Scientist: What is the target, and where does the binder sit?

Colleague: It is the probable endolytic peptidoglycan transglycosylase RlpA from Actinomycetota, perhaps one domain of it. The site combines strand residues, including Gly51, Thr52, Trp53, Ile101 and Lys104, with loop residues such as Thr10, Val12, Pro49 and Phe50. Greasy patches lie beside charged Glu47, Arg70 and Lys104. Structures and binding changes alike come from a structure prediction model's scoring, not from the lab.

Scientist: These are the sequences, starting with the target.
Target: MGLPPGFASTGVTFEGVASWYGPGFEGNLTANGEIFDPSKFTAASKELPFGTWLYVEFQGRGVIVRINDRGPYADGRVIDLSQAAAEAIGMSGVGWVTIEILVKT
Starting binder, a 93-residue minibinder: PLPRLVDLFTDDEIVELVFADDAAFERRLEEIVRARVGDEAAFRRRLLVARGVFISLREGYQEAAKRQSREALRPQLIKDAKTAFELLQPAVD

Modelled complex:
Amino acid sequence: MGLPPGFASTGVTFEGVASWYGPGFEGNLTANGEIFDPSKFTAASKELPFGTWLYVEFQGRGVIVRINDRGPYADGRVIDLSQAAAEAIGMSGVGWVTIEILVKT
Amino acid sequence: PLPRLVDLFTDDEIVELVFADDAAFERRLEEIVRARVGDEAAFRRRLLVARGVFISLREGYQEAAKRQSREALRPQLIKDAKTAFELLQPAVD
Repeated sequence: MGLPPGFASTGVTFEGVASWYGPGFEGNLTANGEIFDPSKFTAASKELPFGTWLYVEFQGRGVIVRINDRGPYADGRVIDLSQAAAEAIGMSGVGWVTIEILVKT
Repeated sequence: PLPRLVDLFTDDEIVELVFADDAAFERRLEEIVRARVGDEAAFRRRLLVARGVFISLREGYQEAAKRQSREALRPQLIKDAKTAFELLQPAVD
């Protein structure tokens, strides 16, 4: 898959159920202390270090997000996308995604 | 045997690399990895992955250092670096 300039694939992948969040959280602090902006491509993860870049793909469409938050803690979900990230890949509600860890070059 | 990513850097080197200016970071990172990884392909791959980890850490921790001392940030910084290196080990295997 073609990545924009500035990112390289690591080959480290995982998959699972994603959901998204945004409404009701605007302006709140994320777990890493940033102001949550649902229009930015960010995501929440239970364990990935803050600042980790991910390529998230849903049904052939992908988006690059940066981890700045914690969760989801409900069983079975692997990531919560910002509203903008979910919209960019056409995910309305929950979806099965594949995820690759990226590094900046 | 080739070193694991988590073993490439001492705690002090992790902190040094995160807070170095850009030119010193690039030179010092390459110097450390080249000294510890002899095979050229393994060197290049480990440098690529490690550089990516440090770029992300530098972004977050240089911002955090505006509000907290480096000494206060050190334990979490080292933990985050090692977590990233452990998660990314398959990228260099």

Colleague: The starting binder uses its third and fourth helices. On the third, Arg51 hydrogen-bonds to the backbone of target Thr105, and Glu59 forms a salt bridge with target Lys104. On the fourth, Thr83 packs against target Pro49, and Leu88 against target Thr10, Val12 and Ile101.

Scientist: The first trial has three mutations on the third helix: leucine 48 to isoleucine, arginine 51 to asparagine and glutamate 59 to aspartate. What happens?

Colleague: Computed binding goes down. Leu48 loses its packing on target Ala8, Asn51 no longer holds the Thr105 backbone, and Asp59 has only marginal contact with Lys104. The shorter side chains at 51 and 59 probably reach less well, though the three effects can't be separated. The starting design stays the best design so far.

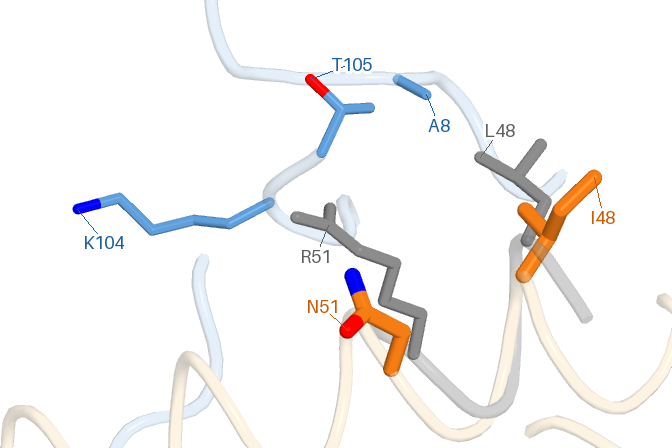
Leucine 48 to isoleucine and arginine 51 to asparagine near target Ala8, Lys104 and Thr105, with old side chains gray, new ones orange and target residues blue. Here and below, any dashes link polar atoms that lie close in one sampled model; some don't hold up in repeat predictions, and the text doesn't count them.

Scientist: On the fourth helix, what about threonine 83 to aspartate with leucine 87 to glutamine?

Colleague: This pair is far inferior by the score. Thr83 packed on target Pro49, and Leu87 lay at the edge of Val12, Leu48 and Pro49. The mutant complex is not predicted confidently, so its contacts can't be read. Putting a charge and a polar group beside greasy residues is a likely problem. Neither mutation is kept.

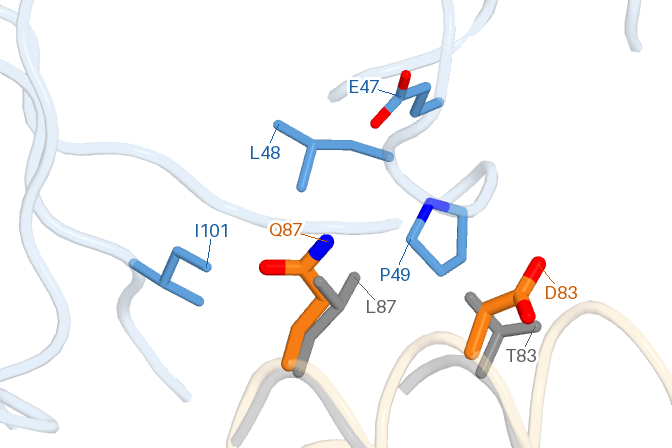
Threonine 83 to aspartate and leucine 87 to glutamine, with target Glu47, Leu48, Pro49 and Ile101.

Scientist: Next is a single mutation near the end of that helix, alanine 91 to leucine.

Colleague: It is expected to reduce affinity. Leu91 still packs on target Thr10, as Ala91 did, but neighbouring Leu88 loses Val12 and Ile101. The larger side chain may disturb that neighbour. New contacts from Glu63 to target Glu34 and from Asp80 to the Phe50 backbone don't make up for it. Alanine stays.

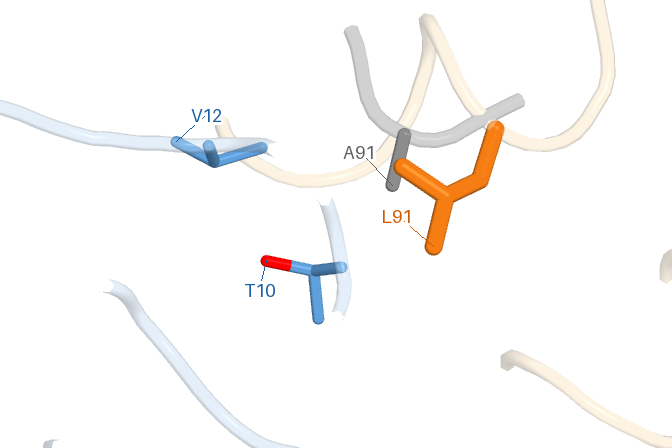
Alanine 91 to leucine beside target Thr10 and Val12.

Scientist: And alanine 84 to phenylalanine, also on the fourth helix?

Colleague: Predicted binding is improved, and Phe84 is carried forward. Ala84 only grazed target Pro49, whereas Phe84 packs on both Pro49 and Thr52. Leu87 also gains contact with target Leu48 and Ile101. The larger aromatic surface plausibly fills space that alanine left open.

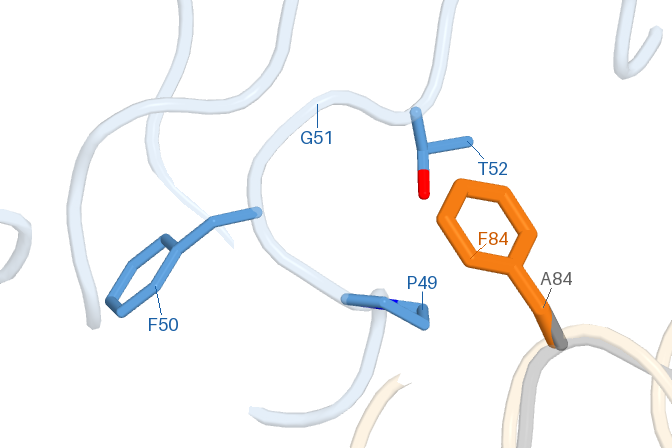
Alanine 84 to phenylalanine, with target Pro49, Phe50, Gly51 and Thr52.

Scientist: Starting from that design, what do isoleucine 55 to tyrosine and phenylalanine 84 to lysine do together?

Colleague: The modelled interaction gets much weaker. Tyr55 keeps Lys104 and adds Thr105, but Lys84 keeps only Pro49 and loses Thr52. Ser56 also leaves Gly51, and the salt bridge from Glu59 to Lys104 disappears. A charge in place of the aromatic ring probably suits this patch poorly, but the pair was tried together. Both are dropped.

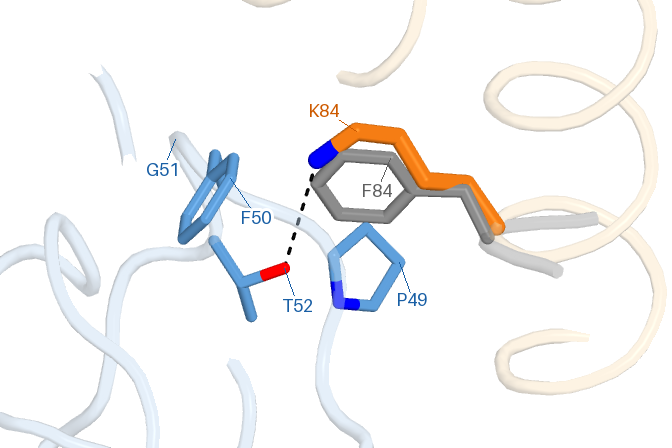
Phenylalanine 84 to lysine, with target Pro49, Phe50, Gly51 and Thr52.

Scientist: Now leucine 29 to alanine on the second helix, with glycine 60 to alanine on the third.

Colleague: This pair is superior by the score and becomes the best design so far. Residue 29 touches nothing on the target before or after. Gly60 had no steady contact, while Ala60 packs on target Phe50, joined there by Tyr61 and Gln76. Glu59 gains a hydrogen bond to Trp53. Ser56 loses Gly51 and Leu87 loses Leu48. The added methyl at 60 may help cover Phe50, but the trial doesn't show which mutation matters.

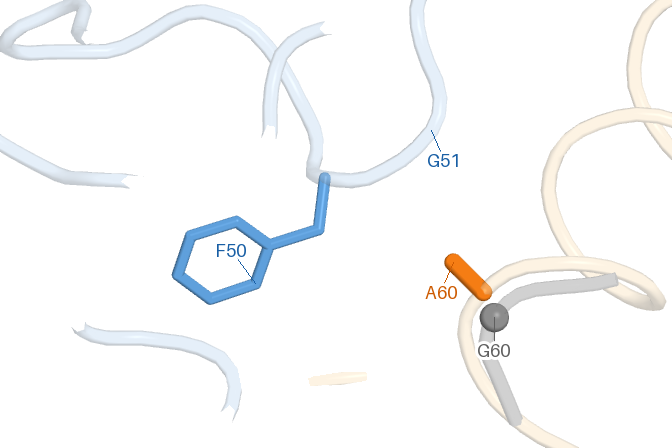
Glycine 60 to alanine beside target Phe50 and Gly51.

Scientist: What follows from arginine 46 to tyrosine, phenylalanine 84 to leucine and proline 90 to histidine?

Colleague: Predicted binding is sharply reduced. Residue 46 has no steady target contact either way, and Leu84 still packs on Pro49 and Thr52. His90 loses the packing Pro90 had on Val12. Around target Phe50, Tyr61 and Gln76 lose their packing and Asp80 its hydrogen bond to the backbone. Polar histidine may suit Val12 less well, but no single mutation can be blamed. All three are left out.

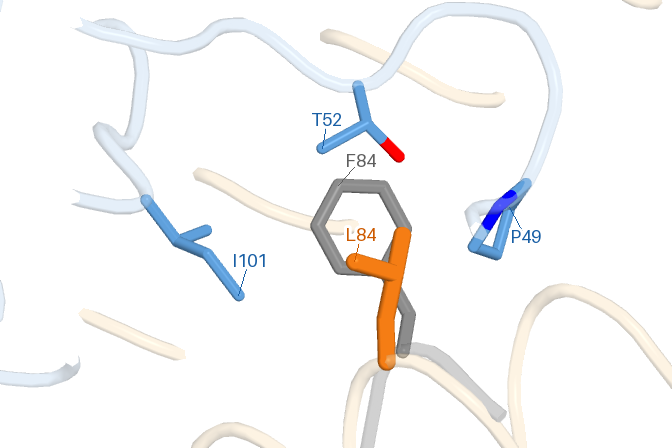
Phenylalanine 84 to leucine, with target Pro49, Thr52 and Ile101.

Scientist: How about phenylalanine 84 to tyrosine with leucine 87 to arginine?

Colleague: Computed binding goes down by a wide margin. Tyr84 keeps Pro49 and Thr52. Arg87 gains a salt bridge with target Glu47 but gives up Leu87's packing on Ile101, and Glu59 loses its hydrogen bond to Trp53. The new charge pair apparently doesn't repay what is lost. The best design so far is unchanged.

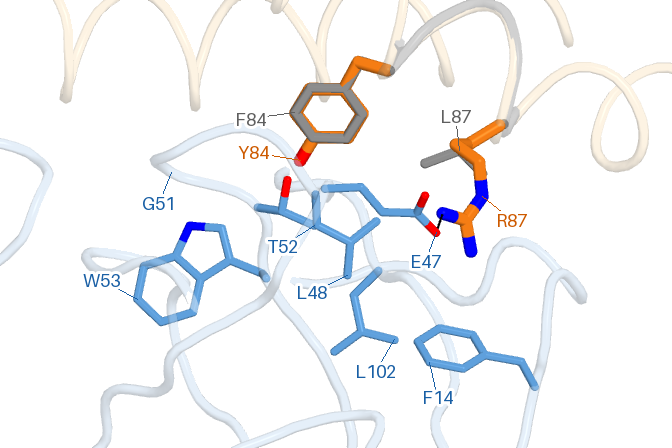
Phenylalanine 84 to tyrosine and leucine 87 to arginine, with target Glu47, Leu48, Trp53 and neighbouring residues.

Scientist: Does phenylalanine 84 to tyrosine behave differently alone?

Colleague: It is still expected to reduce affinity, though less severely than the pair. So the tyrosine has a cost of its own, and Arg87 appears to add to it. Tyr84 again packs on Pro49 and Thr52, and the Glu59 bond to Trp53 is again lost. The extra hydroxyl may be poorly accommodated. Phe84 stays.

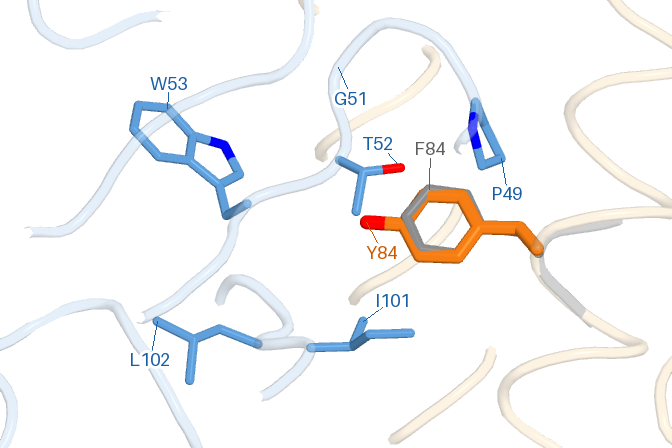
Phenylalanine 84 to tyrosine, with target Pro49, Thr52, Trp53 and nearby strand residues.

Scientist: The next trial combines leucine 47 to histidine, arginine 70 to proline and alanine 91 to leucine, all in the binder.

Colleague: The modelled interaction gets stronger, and all three are carried forward. The contacts don't explain it. Positions 47 and 70 have no steady target contact before or after, and Leu91 packs on Thr10 just as Ala91 did. Ser56 loses its hydrogen bond to the Gly51 backbone, and Leu88 loses Val12 and Ile101. Leucine 91 alone was inferior in the starting design, so its value may depend on the rest of the binder.

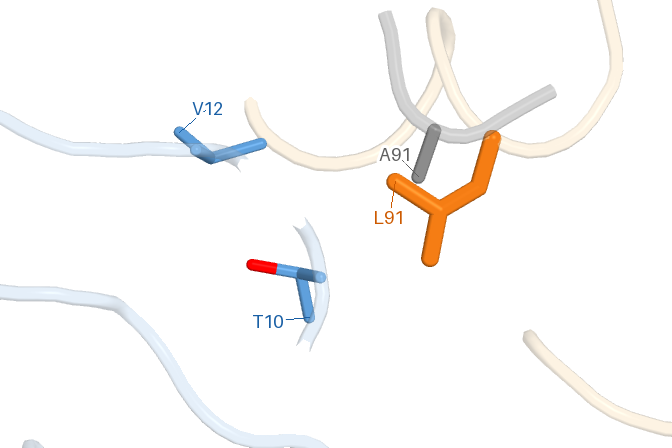
Alanine 91 to leucine in the combined trial, with target Thr10 and Val12.

Scientist: On the third helix, what does arginine 67 to lysine do?

Colleague: Predicted binding is essentially unchanged. Both side chains hydrogen-bond to the backbone of target Gly33, and both are positively charged, which probably explains the tie. Arg67 remains in the best design so far.

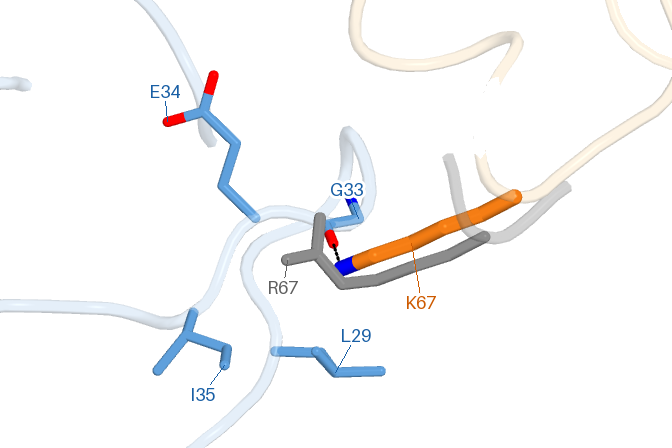
Arginine 67 to lysine, with target Leu29, Gly33, Glu34 and Ile35.

Scientist: And glutamate 59 to phenylalanine, arginine 67 to glutamine and leucine 88 to proline together?

Colleague: They are far inferior by the score. Glu59 bonded to Trp53 and Lys104, Arg67 to the Gly33 backbone, and Leu88 packed on Thr10. The new complex has no reliable predicted arrangement. Phenylalanine can't replace glutamate's charge opposite Lys104, and proline tends to disrupt helices, so either could contribute. None is kept.

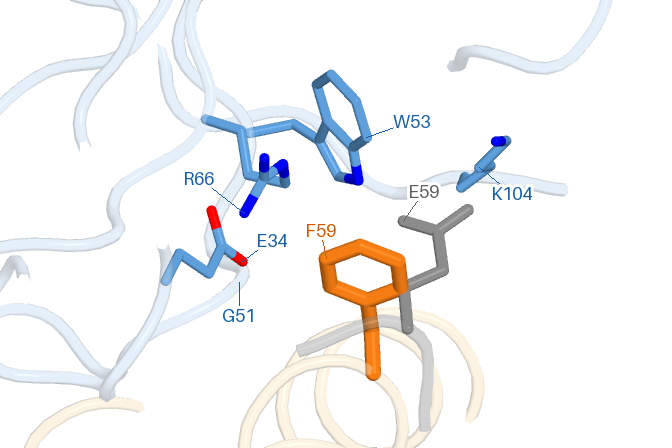
Glutamate 59 to phenylalanine, with target Glu34, Gly51, Trp53, Arg66 and Lys104.

Scientist: What about isoleucine 55 to tyrosine with leucine 91 to histidine?

Colleague: Computed binding falls steeply. Tyr55 only brushes Lys104, which Ile55 packed against. His91 still packs on Thr10 and adds a hydrogen bond to its backbone, yet Arg51 loses the Thr105 backbone. Tyrosine's bulk may fit badly at 55, but the two effects aren't separated. Ile55 and Leu91 stay.

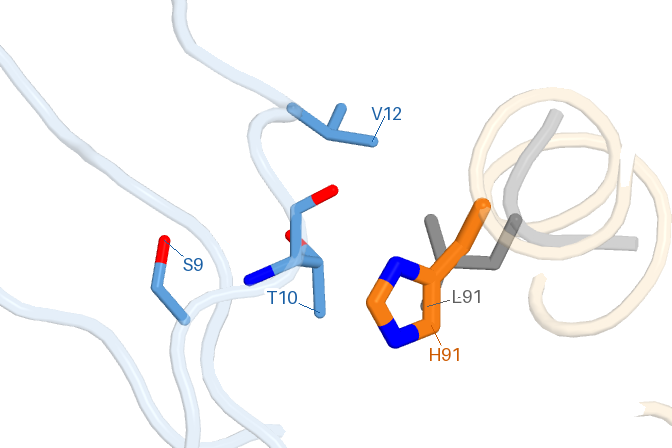
Leucine 91 to histidine, with target Ser9, Thr10 and Val12.

Scientist: Then isoleucine 55 to glutamate, glutamate 63 to valine and leucine 91 to threonine?

Colleague: Predicted binding is reduced. Glu55 loses Lys104, while Val63 keeps Glu34 and Thr91 keeps Thr10. Ser56 regains the Gly51 backbone and Arg67 packs on Leu29, but Arg51 loses Thr105 and Glu59 loses both Trp53 and Lys104. A second acid near Glu59 may disturb that network. The mutations are rejected as a group.

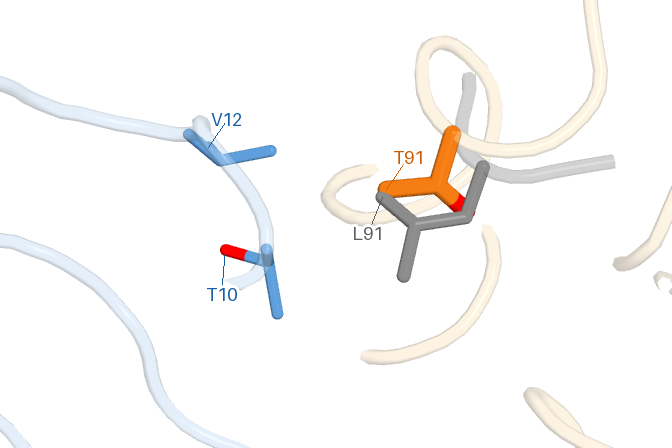
Leucine 91 to threonine, with target Thr10 and Val12.

Scientist: Aspartate 80 to glutamate, on the fourth helix, keeps the charge. How does it fare?

Colleague: It is expected to reduce affinity strongly. Yet Glu80 keeps the packing on Pro49, the hydrogen bond to the Phe50 backbone and the salt bridge with target Arg70, and even adds packing on Phe50. The listed contacts don't explain the drop; the longer side chain may simply fit less well. Asp80 stays.

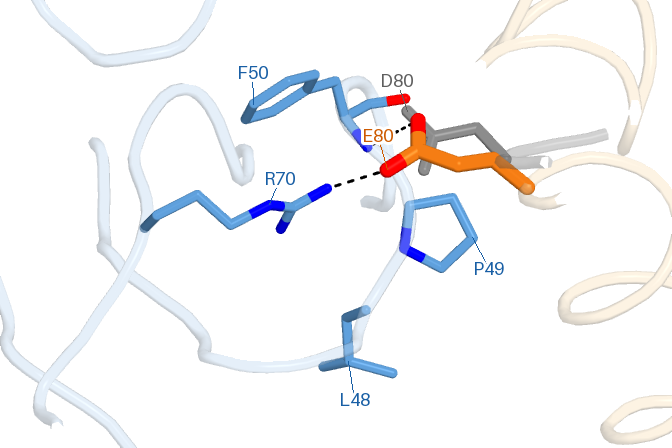
Aspartate 80 to glutamate, with target Leu48, Pro49, Phe50 and Arg70.

Scientist: And glutamine 76 to isoleucine with aspartate 80 to tryptophan?

Colleague: The modelled interaction gets far weaker, with no dependable pose to read. Gln76 packed on Phe50, and Asp80 had the contacts just described. Tryptophan can't supply the negative charge facing Arg70, a likely part of the loss, though Ile76 may contribute. Both are discarded.

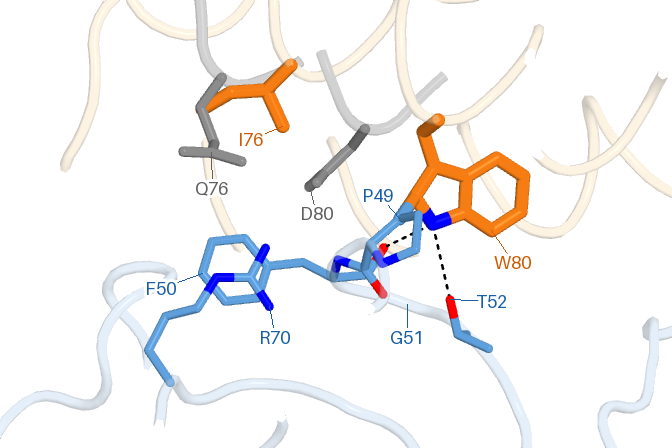
Glutamine 76 to isoleucine and aspartate 80 to tryptophan, with target Pro49, Phe50, Gly51, Thr52 and Arg70.

Scientist: Next come alanine 64 to valine, leucine 88 to phenylalanine and leucine 91 to lysine.

Colleague: This trio is far inferior by the score, despite more local contact. Val64 packs on Asn32, Phe88 reaches Thr10, Ile101 and Val103, and Lys91 keeps Thr10 and bonds to the Ser9 backbone. Meanwhile Arg51 loses Thr105 and Glu59 loses Trp53. The added bulk may shift the helices, but the cause can't be assigned. Nothing is carried forward.

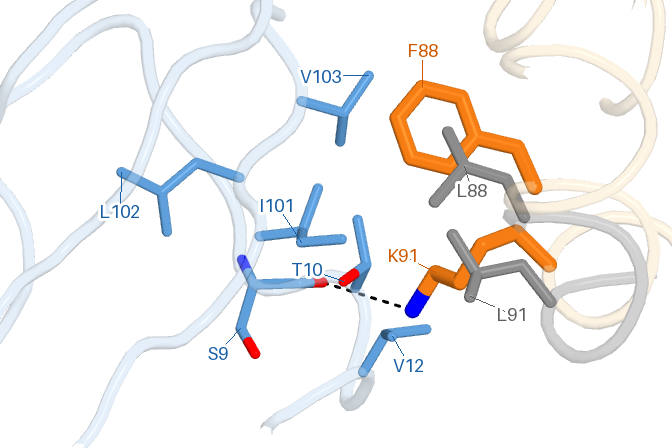
Leucine 88 to phenylalanine and leucine 91 to lysine, with target Ser9, Thr10, Val12, Ile101 and Val103.

Scientist: What do glutamine 68 to asparagine, in a loop, and phenylalanine 84 to valine do?

Colleague: Predicted binding is much reduced. Residue 68 has no steady target contact either way. Val84 barely meets Pro49 and loses Thr52, and Glu59 loses Trp53 and Lys104. Valine is probably too small to cover the patch Phe84 fills, although Asn68 came with it. The best design so far stands.

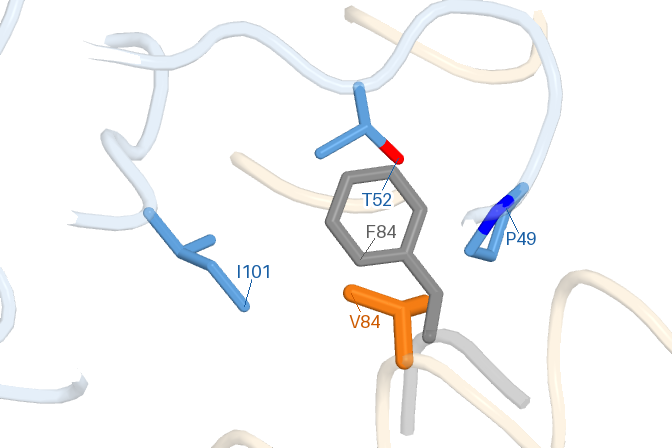
Phenylalanine 84 to valine, with target Pro49, Thr52 and Ile101.

Scientist: Which design is the overall best, then?

Colleague: It is the one carrying Ala29, His47, Ala60, Pro70, Phe84 and Leu91, and it is predicted to bind far better than the start.
Final binder: PLPRLVDLFTDDEIVELVFADDAAFERRAEEIVRARVGDEAAFRRRHLVARGVFISLREAYQEAAKRQSPEALRPQLIKDAKTFFELLQPLVD

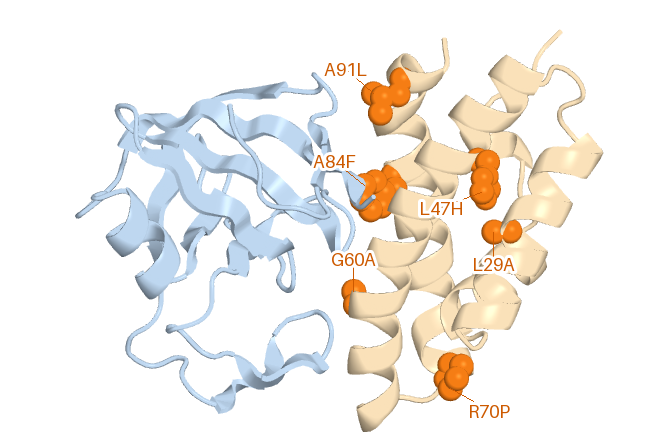
The whole final complex, with the target pale blue, the binder pale orange and the side chains that differ from the start as orange spheres.

Scientist: What does this target want from a binder?

Colleague: The predictions favor a large, purely greasy aromatic at 84, over Pro49 and Thr52. Phenylalanine beats alanine and tyrosine in single trials; lysine, leucine and valine also fare badly, but alongside other mutations. Leucine at 87, near Ile101, looks preferable to glutamine or arginine, again from combined trials.

Scientist: And the charged positions?

Colleague: Aspartate at 80 suits Pro49, the Phe50 backbone and target Arg70, and even glutamate costs a lot. Glutamate at 59 faces Lys104 and Trp53, and its replacements do worse in company. At 67, arginine and lysine serve equally well for the Gly33 backbone. Arginine at 51 is worth keeping for the Thr105 backbone, since its bond is missing in several weaker designs.

Scientist: What remains uncertain, and what should be avoided?

Colleague: Isoleucine at 55 and a small alanine at 60 look favorable beside Lys104 and Phe50, without single-mutation proof. Leucine at 91 depends on context. Avoid charged or polar groups in the greasy patch around Pro49 and Ile101, and don't count new contacts as gains by themselves: several designs add some and are still predicted to bind worse.